# Side-chain changes in a minibinder for a surface-adhesin protein E-like domain

The target is a surface-adhesin protein E-like domain-containing protein from Alphaproteobacteria, possibly just one domain of it. Its site combines strands and a neighboring helix, both bearing hydrophobic side chains, with loops that include acidic residues.

Target sequence: MTNRRTNLMTAVALAAALAAAPAVAEDAAPPSVMEKDGWTLVTASDDTWVYMRPVGAVAGDLRRVWTAYDSEKTLKRDGFSFRSVRSLGEYDCRQKLNRVVDEFYYDGAGLTGRTWRSPMFRATPWAPAEPNSVGAMRMAFACRVLVET

Starting binder, a helical protein of 94 residues: MKTIFEQIFERIEEELGDKDPEVFEELKKELEGAKKLIEKYPEEGETFLKFLKKAVKDLDKGKSTPKKRRIVFKAMFMVALKMFKAMVKEVIEQ

Computed backbone of the complex, before any changes:
């Protein structure tokens, strides 16, 4: 088994420098800032933190619950650059269905800055959450974690 | 020869033990309390433990920093625990 001539040390150093820069310095709002405003952290994905907060008093089997998505990266939708989204969900806890009835995009992290709402947005149809998904976590929070007030 | 319960307990200690001992003790207490409940309601308990096992697996494969992993794991644990307790309450009240 032959090792080729090697500048592996050089290549490793360059790869390490590149890997270190993009992975660490993301600008999502600290969870403590979101939590101070009444949001509960429920899960996260690679570049996104997922929070939820009820709309007003929690009552009955049909619930409205906000979901906030706070991104570590700038994303784009229809020409609008954004860092966070506030999504209004409806949850039928008896039939275990959910839908999104409105969404608001923010160009700053943590639901800050300029706001955009698509003029073409339509409420999604009622559907069950996919197993083992962010949607399943949203359903669990809306229907089982939130207690009637 | 570690059970799923023991694997999750060790993972909680790894993530939180030195870095957030107050939260570690809270989750430890909740997990130990859940052990008896899992024995009494095994279907609901299995759902809870499998959810936590998958959450741990997803966190371990992710690109998240250790700090992000600690924060997210606590959040997911608390949601899962509350979901489990609500499932048990539904069984009791039926």
């Amino acid at each position: 088994m032959t090792n080729r001539r090697t500048n592996l040390m050089t290549a490793v150093a360059l790869a390490a420098a590149l890997a270190a820069a993009p992975a660490v310095a993301e600008d999502a709002a600290p969870p403590s800032v979101m939590e101070k405003d009444g949001w509960t952290l429920v899960t996260a994905s690679d570049d996104t933190w997922v929070y939820m907060r009820p709309v007003g008093a929690v009552a009955g089997d049909l619930r409205r619950v906000w979901t906030a998505y706070d991104s570590e990266k700038t994303l784009k939708r229809d020409g609008f650059s954004f860092r966070s989204v506030r999504s209004l969900g409806e949850y039928d806890c008896r039939q275990k269905l959910n839908r999104v009835v409105d969404e608001f995009y923010y160009d700053g992290a943590g639901l800050t800055g300029r706001t955009w709402r698509s003029p073409m947005f339509r409420a999604t149809p009622w559907a069950p959450a996919e197993p083992n998904s962010v949607g399943a976590m949203r359903m669990a929070f809306a229907c089982r974690v939130l207690v009637e007030t | 020869m570690k059970t799923i319960f023991e694997q999750i307990f060790e993972r909680i200690e790894e993530e939180l033990g030195d870095k957030d001992p107050e939260v570690f003790e809270e989750l430890k207490k909740e997990l130990e309390g859940a052990k008896k409940l899992i024995e009494k309601y095994p279907e609901e308990g299995e759902t809870f433990l499998k959810f936590l096992k998958k959450a741990v697996k997803d966190l371990d494969k992710g690109k998240s920093t250790p700090k992000k992993r600690r924060i997210v794991f606590k959040a997911m644990f608390m949601v899962a625990l509350k979901m489990f307790k609500a499932m048990v309450k539904e069984v009791i009240e039926q």

Nothing here has been measured: every structure and every effect on binding is a model's prediction. Each variant is made from the best design so far, called the parent, and compared with it.

## Ala75Trp and Ala86Glu

On the binder's fourth helix, Ala75 touches target Leu41 and Ala86 touches target Arg144. What happens when they become tryptophan and glutamate?

The variant is predicted to bind far worse. The model cannot place it reliably, so crowding by tryptophan is only a guess, and either change could be responsible.

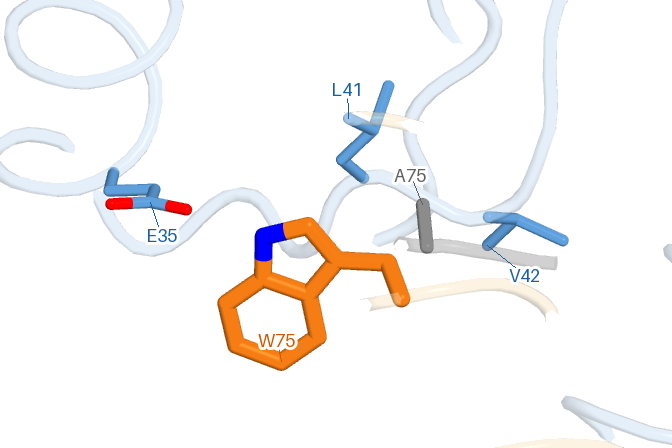
Ala75Trp near target Leu41 and Val42, with the old side chain gray, the new one orange and target residues blue. Here and below, any dashes link polar atoms that lie close in one sampled model; the description keeps to bonds found in a majority of the models.

## Ala75Trp and Lys82Asn

What if the same tryptophan comes with asparagine in place of binder Lys82, which rests against target Val145?

Predicted affinity is again far lower, with no dependable binding geometry. Suspicion falls on the shared tryptophan, though neither variant isolates it.

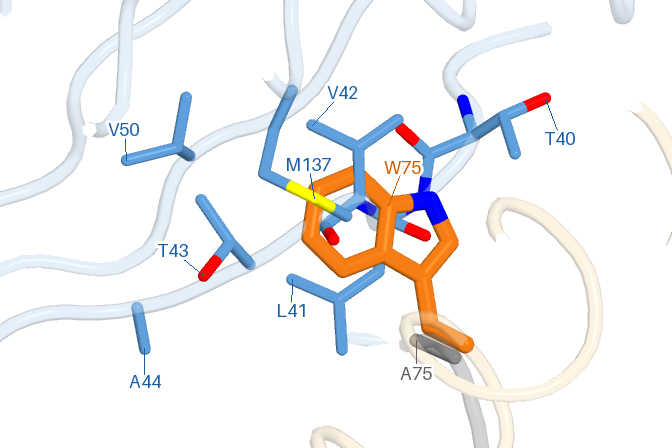
Ala75Trp, overlaid on the parent's pose, near target Leu41, Val42 and Thr43.

## Met76Trp and Val79Trp

Along the fourth helix, Met76 touches target Thr43, and Val79 meets target Val42 and Met137. How do two tryptophans fare here?

They are predicted to destabilize the complex. Trp76 hydrogen-bonds to the backbone of target Val42, and Trp79 reaches target Phe141 and Val145, but binder Phe51, Lys54 and Lys82 lose contacts. The large rings may displace the surrounding interface.

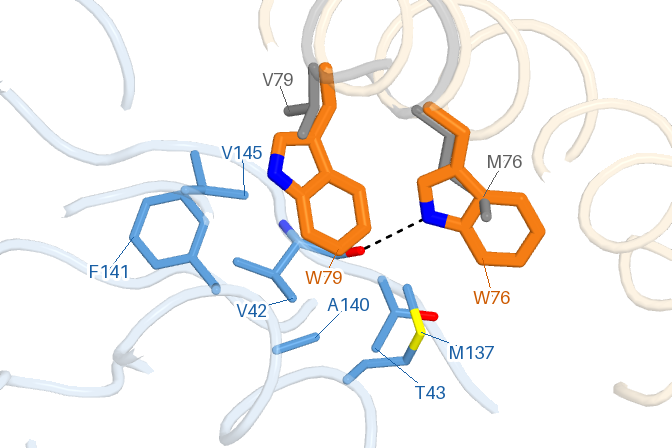
Met76Trp and Val79Trp near target Val42, Met137 and Phe141, with the parent overlaid on the new pose.

## Lys68Trp

Binder Lys68, also on the fourth helix, hydrogen-bonds to the target backbone at Ser45 and Asp46, lies against target Trp49 and forms a salt bridge with target Glu72. What does tryptophan do in its place?

This variant is expected to be a much weaker binder, and no reliable complex emerges. Tryptophan lacks the flexible, charged tip that probably lets lysine satisfy those polar partners together.

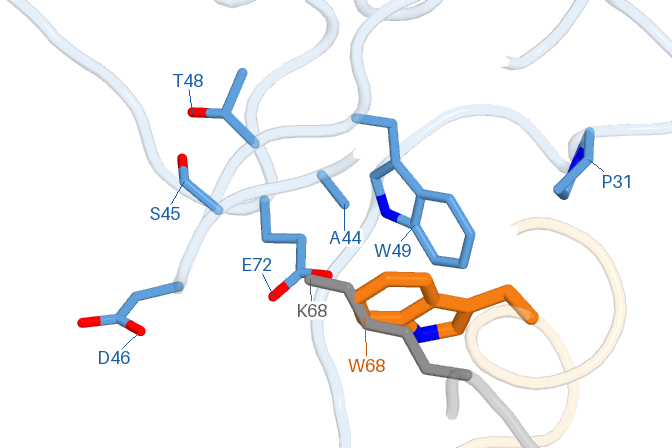
Lys68Trp, overlaid on the parent's pose, near target Ser45, Asp46, Trp49 and Glu72.

## Met83Arg

Further along that helix, Met83 contacts target Ala140. How does arginine compare?

Predicted affinity is lower. Arg83 keeps that contact, but binder Ile71 loses touch with target Pro31. A positive charge may be poorly suited to a hydrophobic patch beside target Arg144.

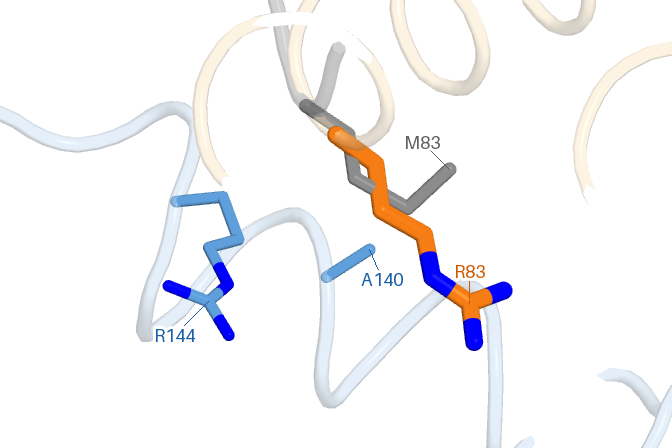
Met83Arg beside target Ala140 and Arg144.

## Ala75Thr

Binder Ala75 presents only a methyl group to target Leu41. What follows from the somewhat larger threonine?

By the model, binding becomes far less likely, with no trustworthy placement. The helix probably sits too close to the target strand to accept a branched, polar side chain.

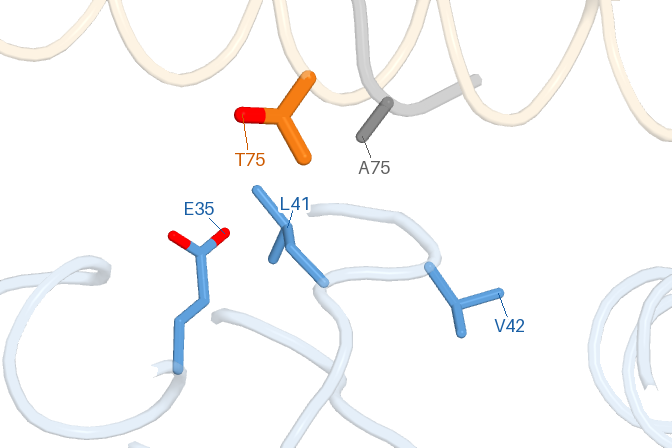
Ala75Thr near target Glu35, Leu41 and Val42.

## Met83Val

What if binder Met83, against target Ala140, is shortened to valine?

The variant is predicted to bind far better and becomes the parent. Val83 lies against target Arg144. A compact hydrophobic group may let the helices sit together more easily than methionine or arginine does, though the contacts alone do not explain so large a gain.

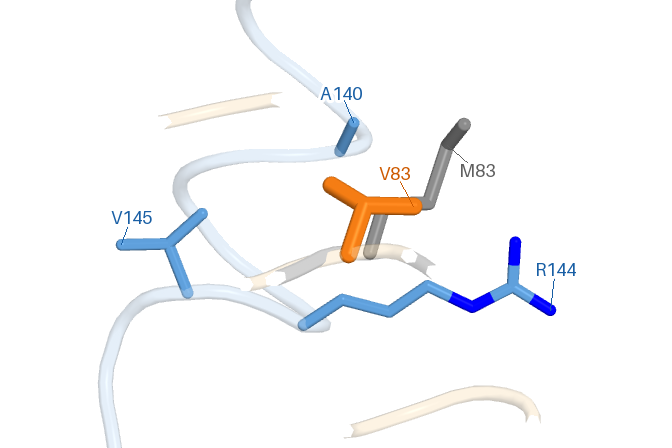
Met83Val near target Ala140, Arg144 and Val145.

## Gly62Ser and Ser64Met

In the binder loop before the fourth helix, Gly62 grazes target Asp46 and Ser64 has no lasting contact. What do serine and methionine bring?

The pair is predicted to stabilize the complex and is carried forward. Ser62 remains marginal, while Met64 settles against target Ala44 and Ser45, and packing shifts along the target helix. Methionine's added reach is a plausible cause, but its effect is not isolated.

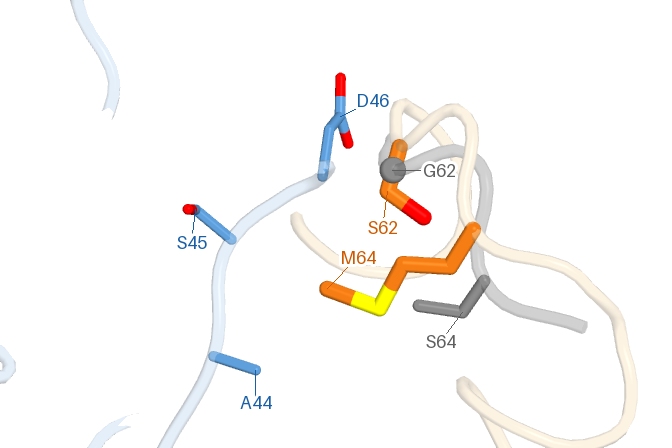
Gly62Ser and Ser64Met beside target Ala44, Ser45 and Asp46.

## Lys68Arg and Ala86Ser

Binder Lys68 engages the target backbone and target Glu72, while Ala86 touches target Arg144. What is the effect of arginine and serine, respectively?

The result is expected to be a weaker binder. Yet Arg68 keeps the salt bridge and adds a hydrogen bond to the backbone of target Thr48, and Ser86 bonds to target Arg144. The new bonds may not repay the cost of shedding water and rearranging packing elsewhere.

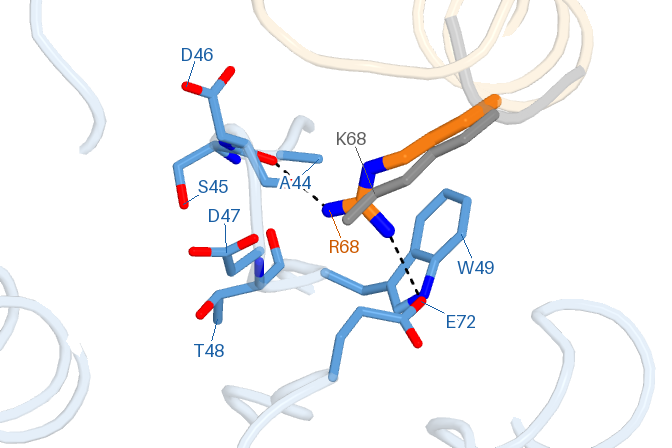
Lys68Arg among target Ser45, Asp46, Thr48, Trp49 and Glu72.

## Met64Glu and Ala75Val

Binder Met64 covers target Ala44 and Ser45, and Ala75 faces target Leu41. How does a variant with glutamate and valine there behave?

Its predicted affinity is far lower, and its position on the target is uncertain. Glutamate may be repelled by the acidic target loop, while valine, shaped like threonine, may crowd the strand.

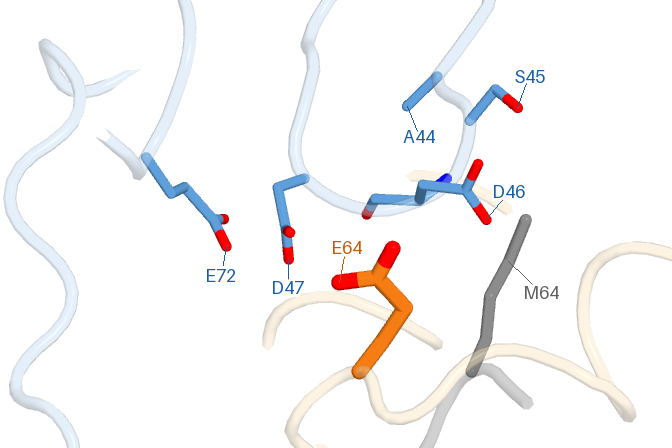
Met64Glu near target Ser45, Asp46, Asp47 and Glu72.

## Lys54Ala and Met64Leu

Lys54, on the binder's third helix, only brushes target Asn132, while Met64 lies over target Ala44 and Ser45. What happens with alanine and leucine?

This variant is predicted to bind better and takes over as parent. Ala54 meets target Ser133, and Leu64 contacts target Ser45 and Asp46. Binder Phe51 trades target Val134 for Ala136 and Ala140, while binder Asp58 picks up Val134. The third helix may sit more snugly, though either change could supply the gain.

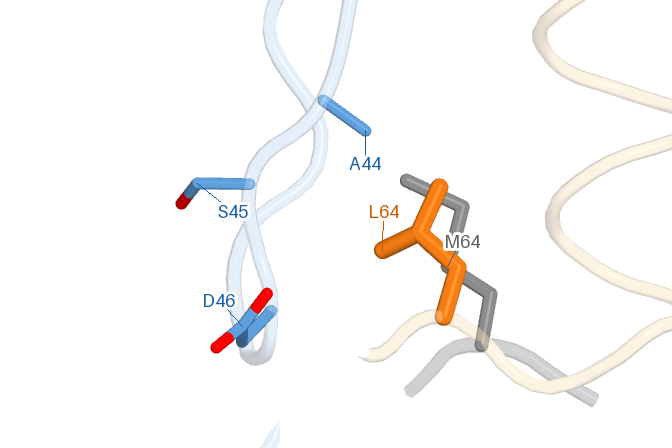
Met64Leu beside target Ala44, Ser45 and Asp46.

## Leu64Val and Lys68Leu

Binder Leu64 and Lys68 both contact target Ser45 and Asp46. What if they become valine and leucine?

The model finds binding much less likely and offers no convincing complex. Leucine cannot make lysine's hydrogen bonds or salt bridge, which probably matters, although the shorter Val64 may contribute.

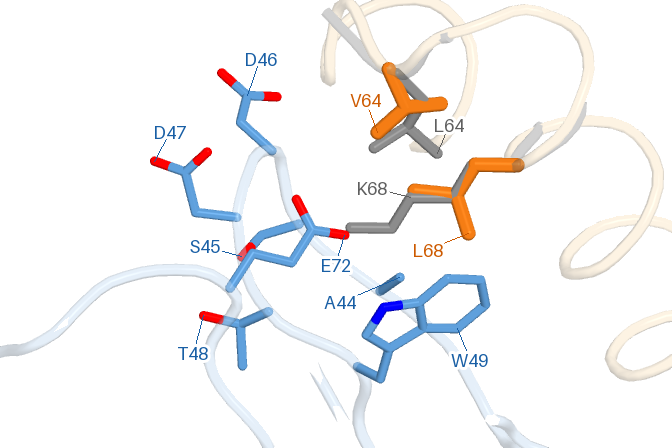
Leu64Val and Lys68Leu, overlaid on the parent's pose, near target Ser45, Asp46 and Glu72.

## Lys63Asn

In the binder loop, Lys63 hydrogen-bonds through its backbone to target Asp46. How does asparagine compare?

Predicted affinity is about the same, and the parent stays. Asn63 keeps the backbone bond and adds a side-chain bond to the same aspartate, perhaps merely replacing one with water.

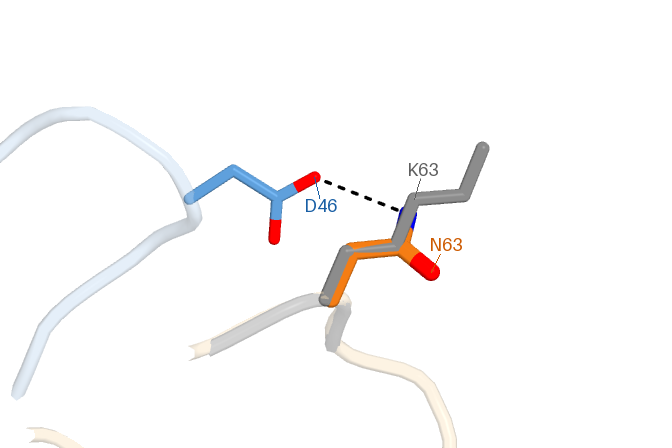
Lys63Asn beside target Asp46.

## Lys68Gln and Glu90Tyr

Binder Lys68 and Glu90 form salt bridges with target Glu72 and Arg144, respectively. What comes of substituting glutamine and tyrosine?

A far weaker binder is expected, with no well-defined placement. Losing charge pairs at both ends of the fourth helix is the likely cause, but their shares cannot be separated.

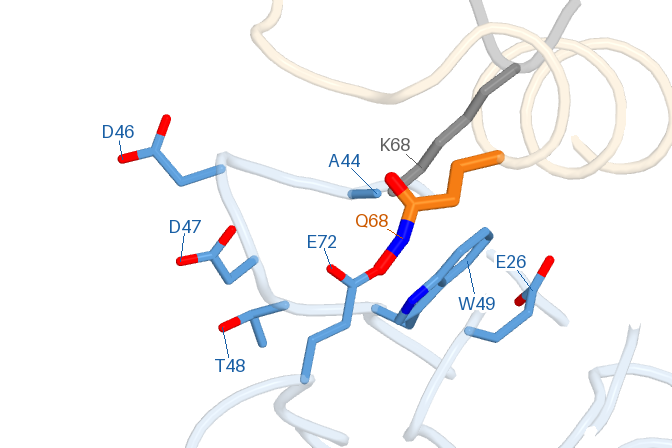
Lys68Gln near target Asp46, Trp49 and Glu72.

## Lys68Ile and Lys82Arg

Suppose isoleucine replaces binder Lys68, the partner of target Glu72, and arginine replaces Lys82, against target Val145. What results?

The changes are predicted to destabilize the complex greatly, leaving no contacts that can be trusted. Loss of lysine's polar network would again explain this, though Arg82 is not tested alone.

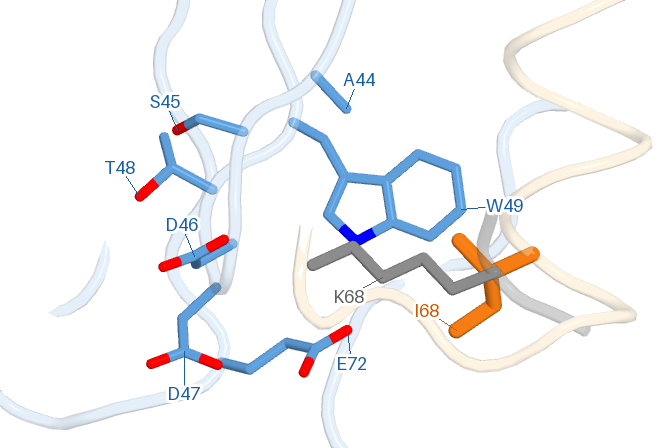
Lys68Ile near target Ser45, Asp46, Trp49 and Glu72.

## Phe51Ser and Val83Thr

Binder Phe51 covers target Ala136, Met137 and Ala140, while Val83 now touches target Ala140 and Phe141. How do serine and threonine fare?

The variant is predicted to bind far worse. Ser51 makes no stable contact, Thr83 shifts to target Arg144, and binder Ala54, Asp58 and Leu64 lose contacts. Together, these small polar groups probably leave the target's hydrophobic helix face poorly covered.

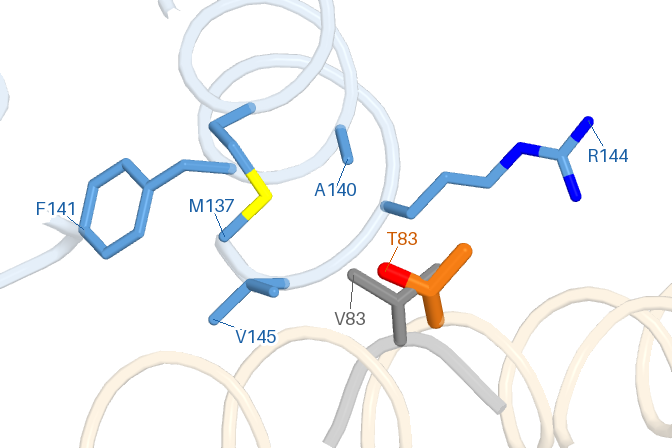
Val83Thr near target Ala140, Phe141 and Arg144.

## Met76Gln

Binder Met76 now lies among target Thr43, Val134 and Met137. What does the similarly sized but polar glutamine do?

Predicted binding is essentially unchanged, so methionine stays. Gln76 loses target Val134 but hydrogen-bonds to target Thr43 and the backbone of Val42, apparently an even trade.

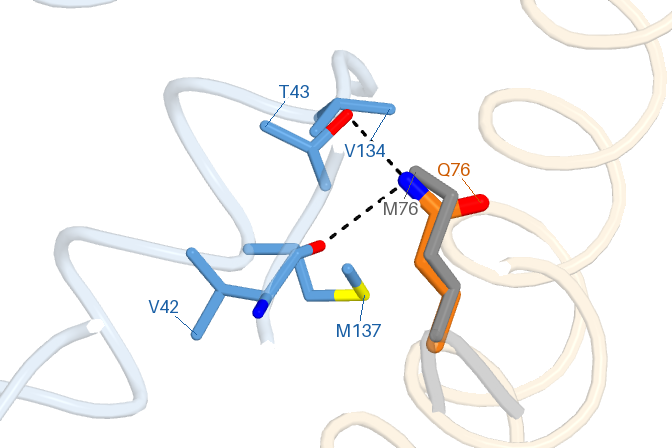
Met76Gln among target Val42, Thr43, Val134 and Met137.

## Glu15Gln

Glu15, on the binder's first helix, has no persistent target contact. What happens when glutamine removes its charge?

The variant is expected to bind about as well, and the parent is kept. Gln15 also makes no lasting contact, presumably being too distant to matter.

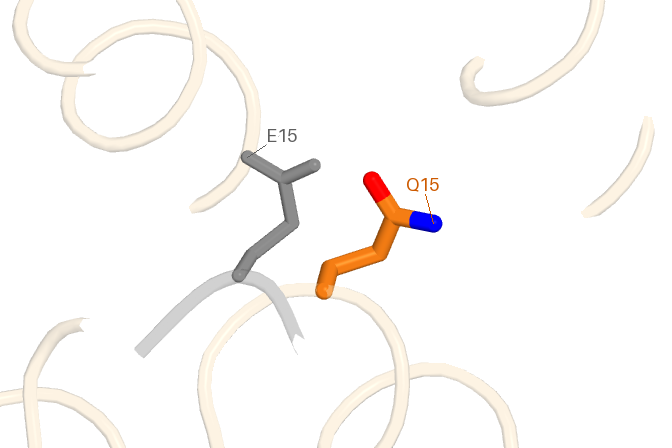
Glu15Gln, with no target residue near enough to be drawn.

## What the target asks of a binder

The best design carries Lys54Ala, Gly62Ser, Ser64Leu and Met83Val, and is predicted to bind far better than the start.

Its sequence: MKTIFEQIFERIEEELGDKDPEVFEELKKELEGAKKLIEKYPEEGETFLKFLKAAVKDLDKSKLTPKKRRIVFKAMFMVALKVFKAMVKEVIEQ

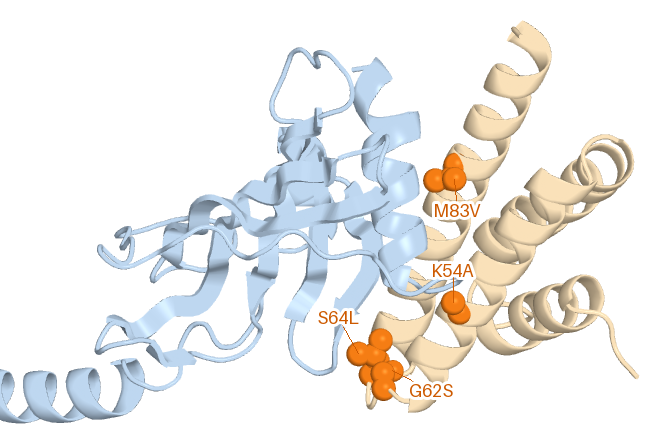
The final complex, with the target pale blue, the binder pale orange and side chains that differ from the start as orange spheres.

The predictions favor a fourth helix that fits closely along the target's strands and helix. Binder position 68 calls for lysine, linking the target backbone and target Glu72. Position 75 calls for alanine against target Leu41, and position 83 for a compact hydrophobic residue such as valine. Position 76 accepts methionine or glutamine. Binder Val72 and Val79 add packing and Glu90 pairs with target Arg144, though their individual worth is untested.

Beyond that helix, the favored combination has aromatic Phe51 and small Ala54 at the target helix and its preceding loop, with hydrophobic Leu64 over target Ser45 and Asp46. These preferences all rest on paired changes.

The predictions argue against replacing Lys68, enlarging Ala75, putting tryptophans at both 76 and 79, using long side chains at 83, or making 51 and 83 polar together. On this site, extra hydrogen bonds alone are a poor guide to predicted affinity.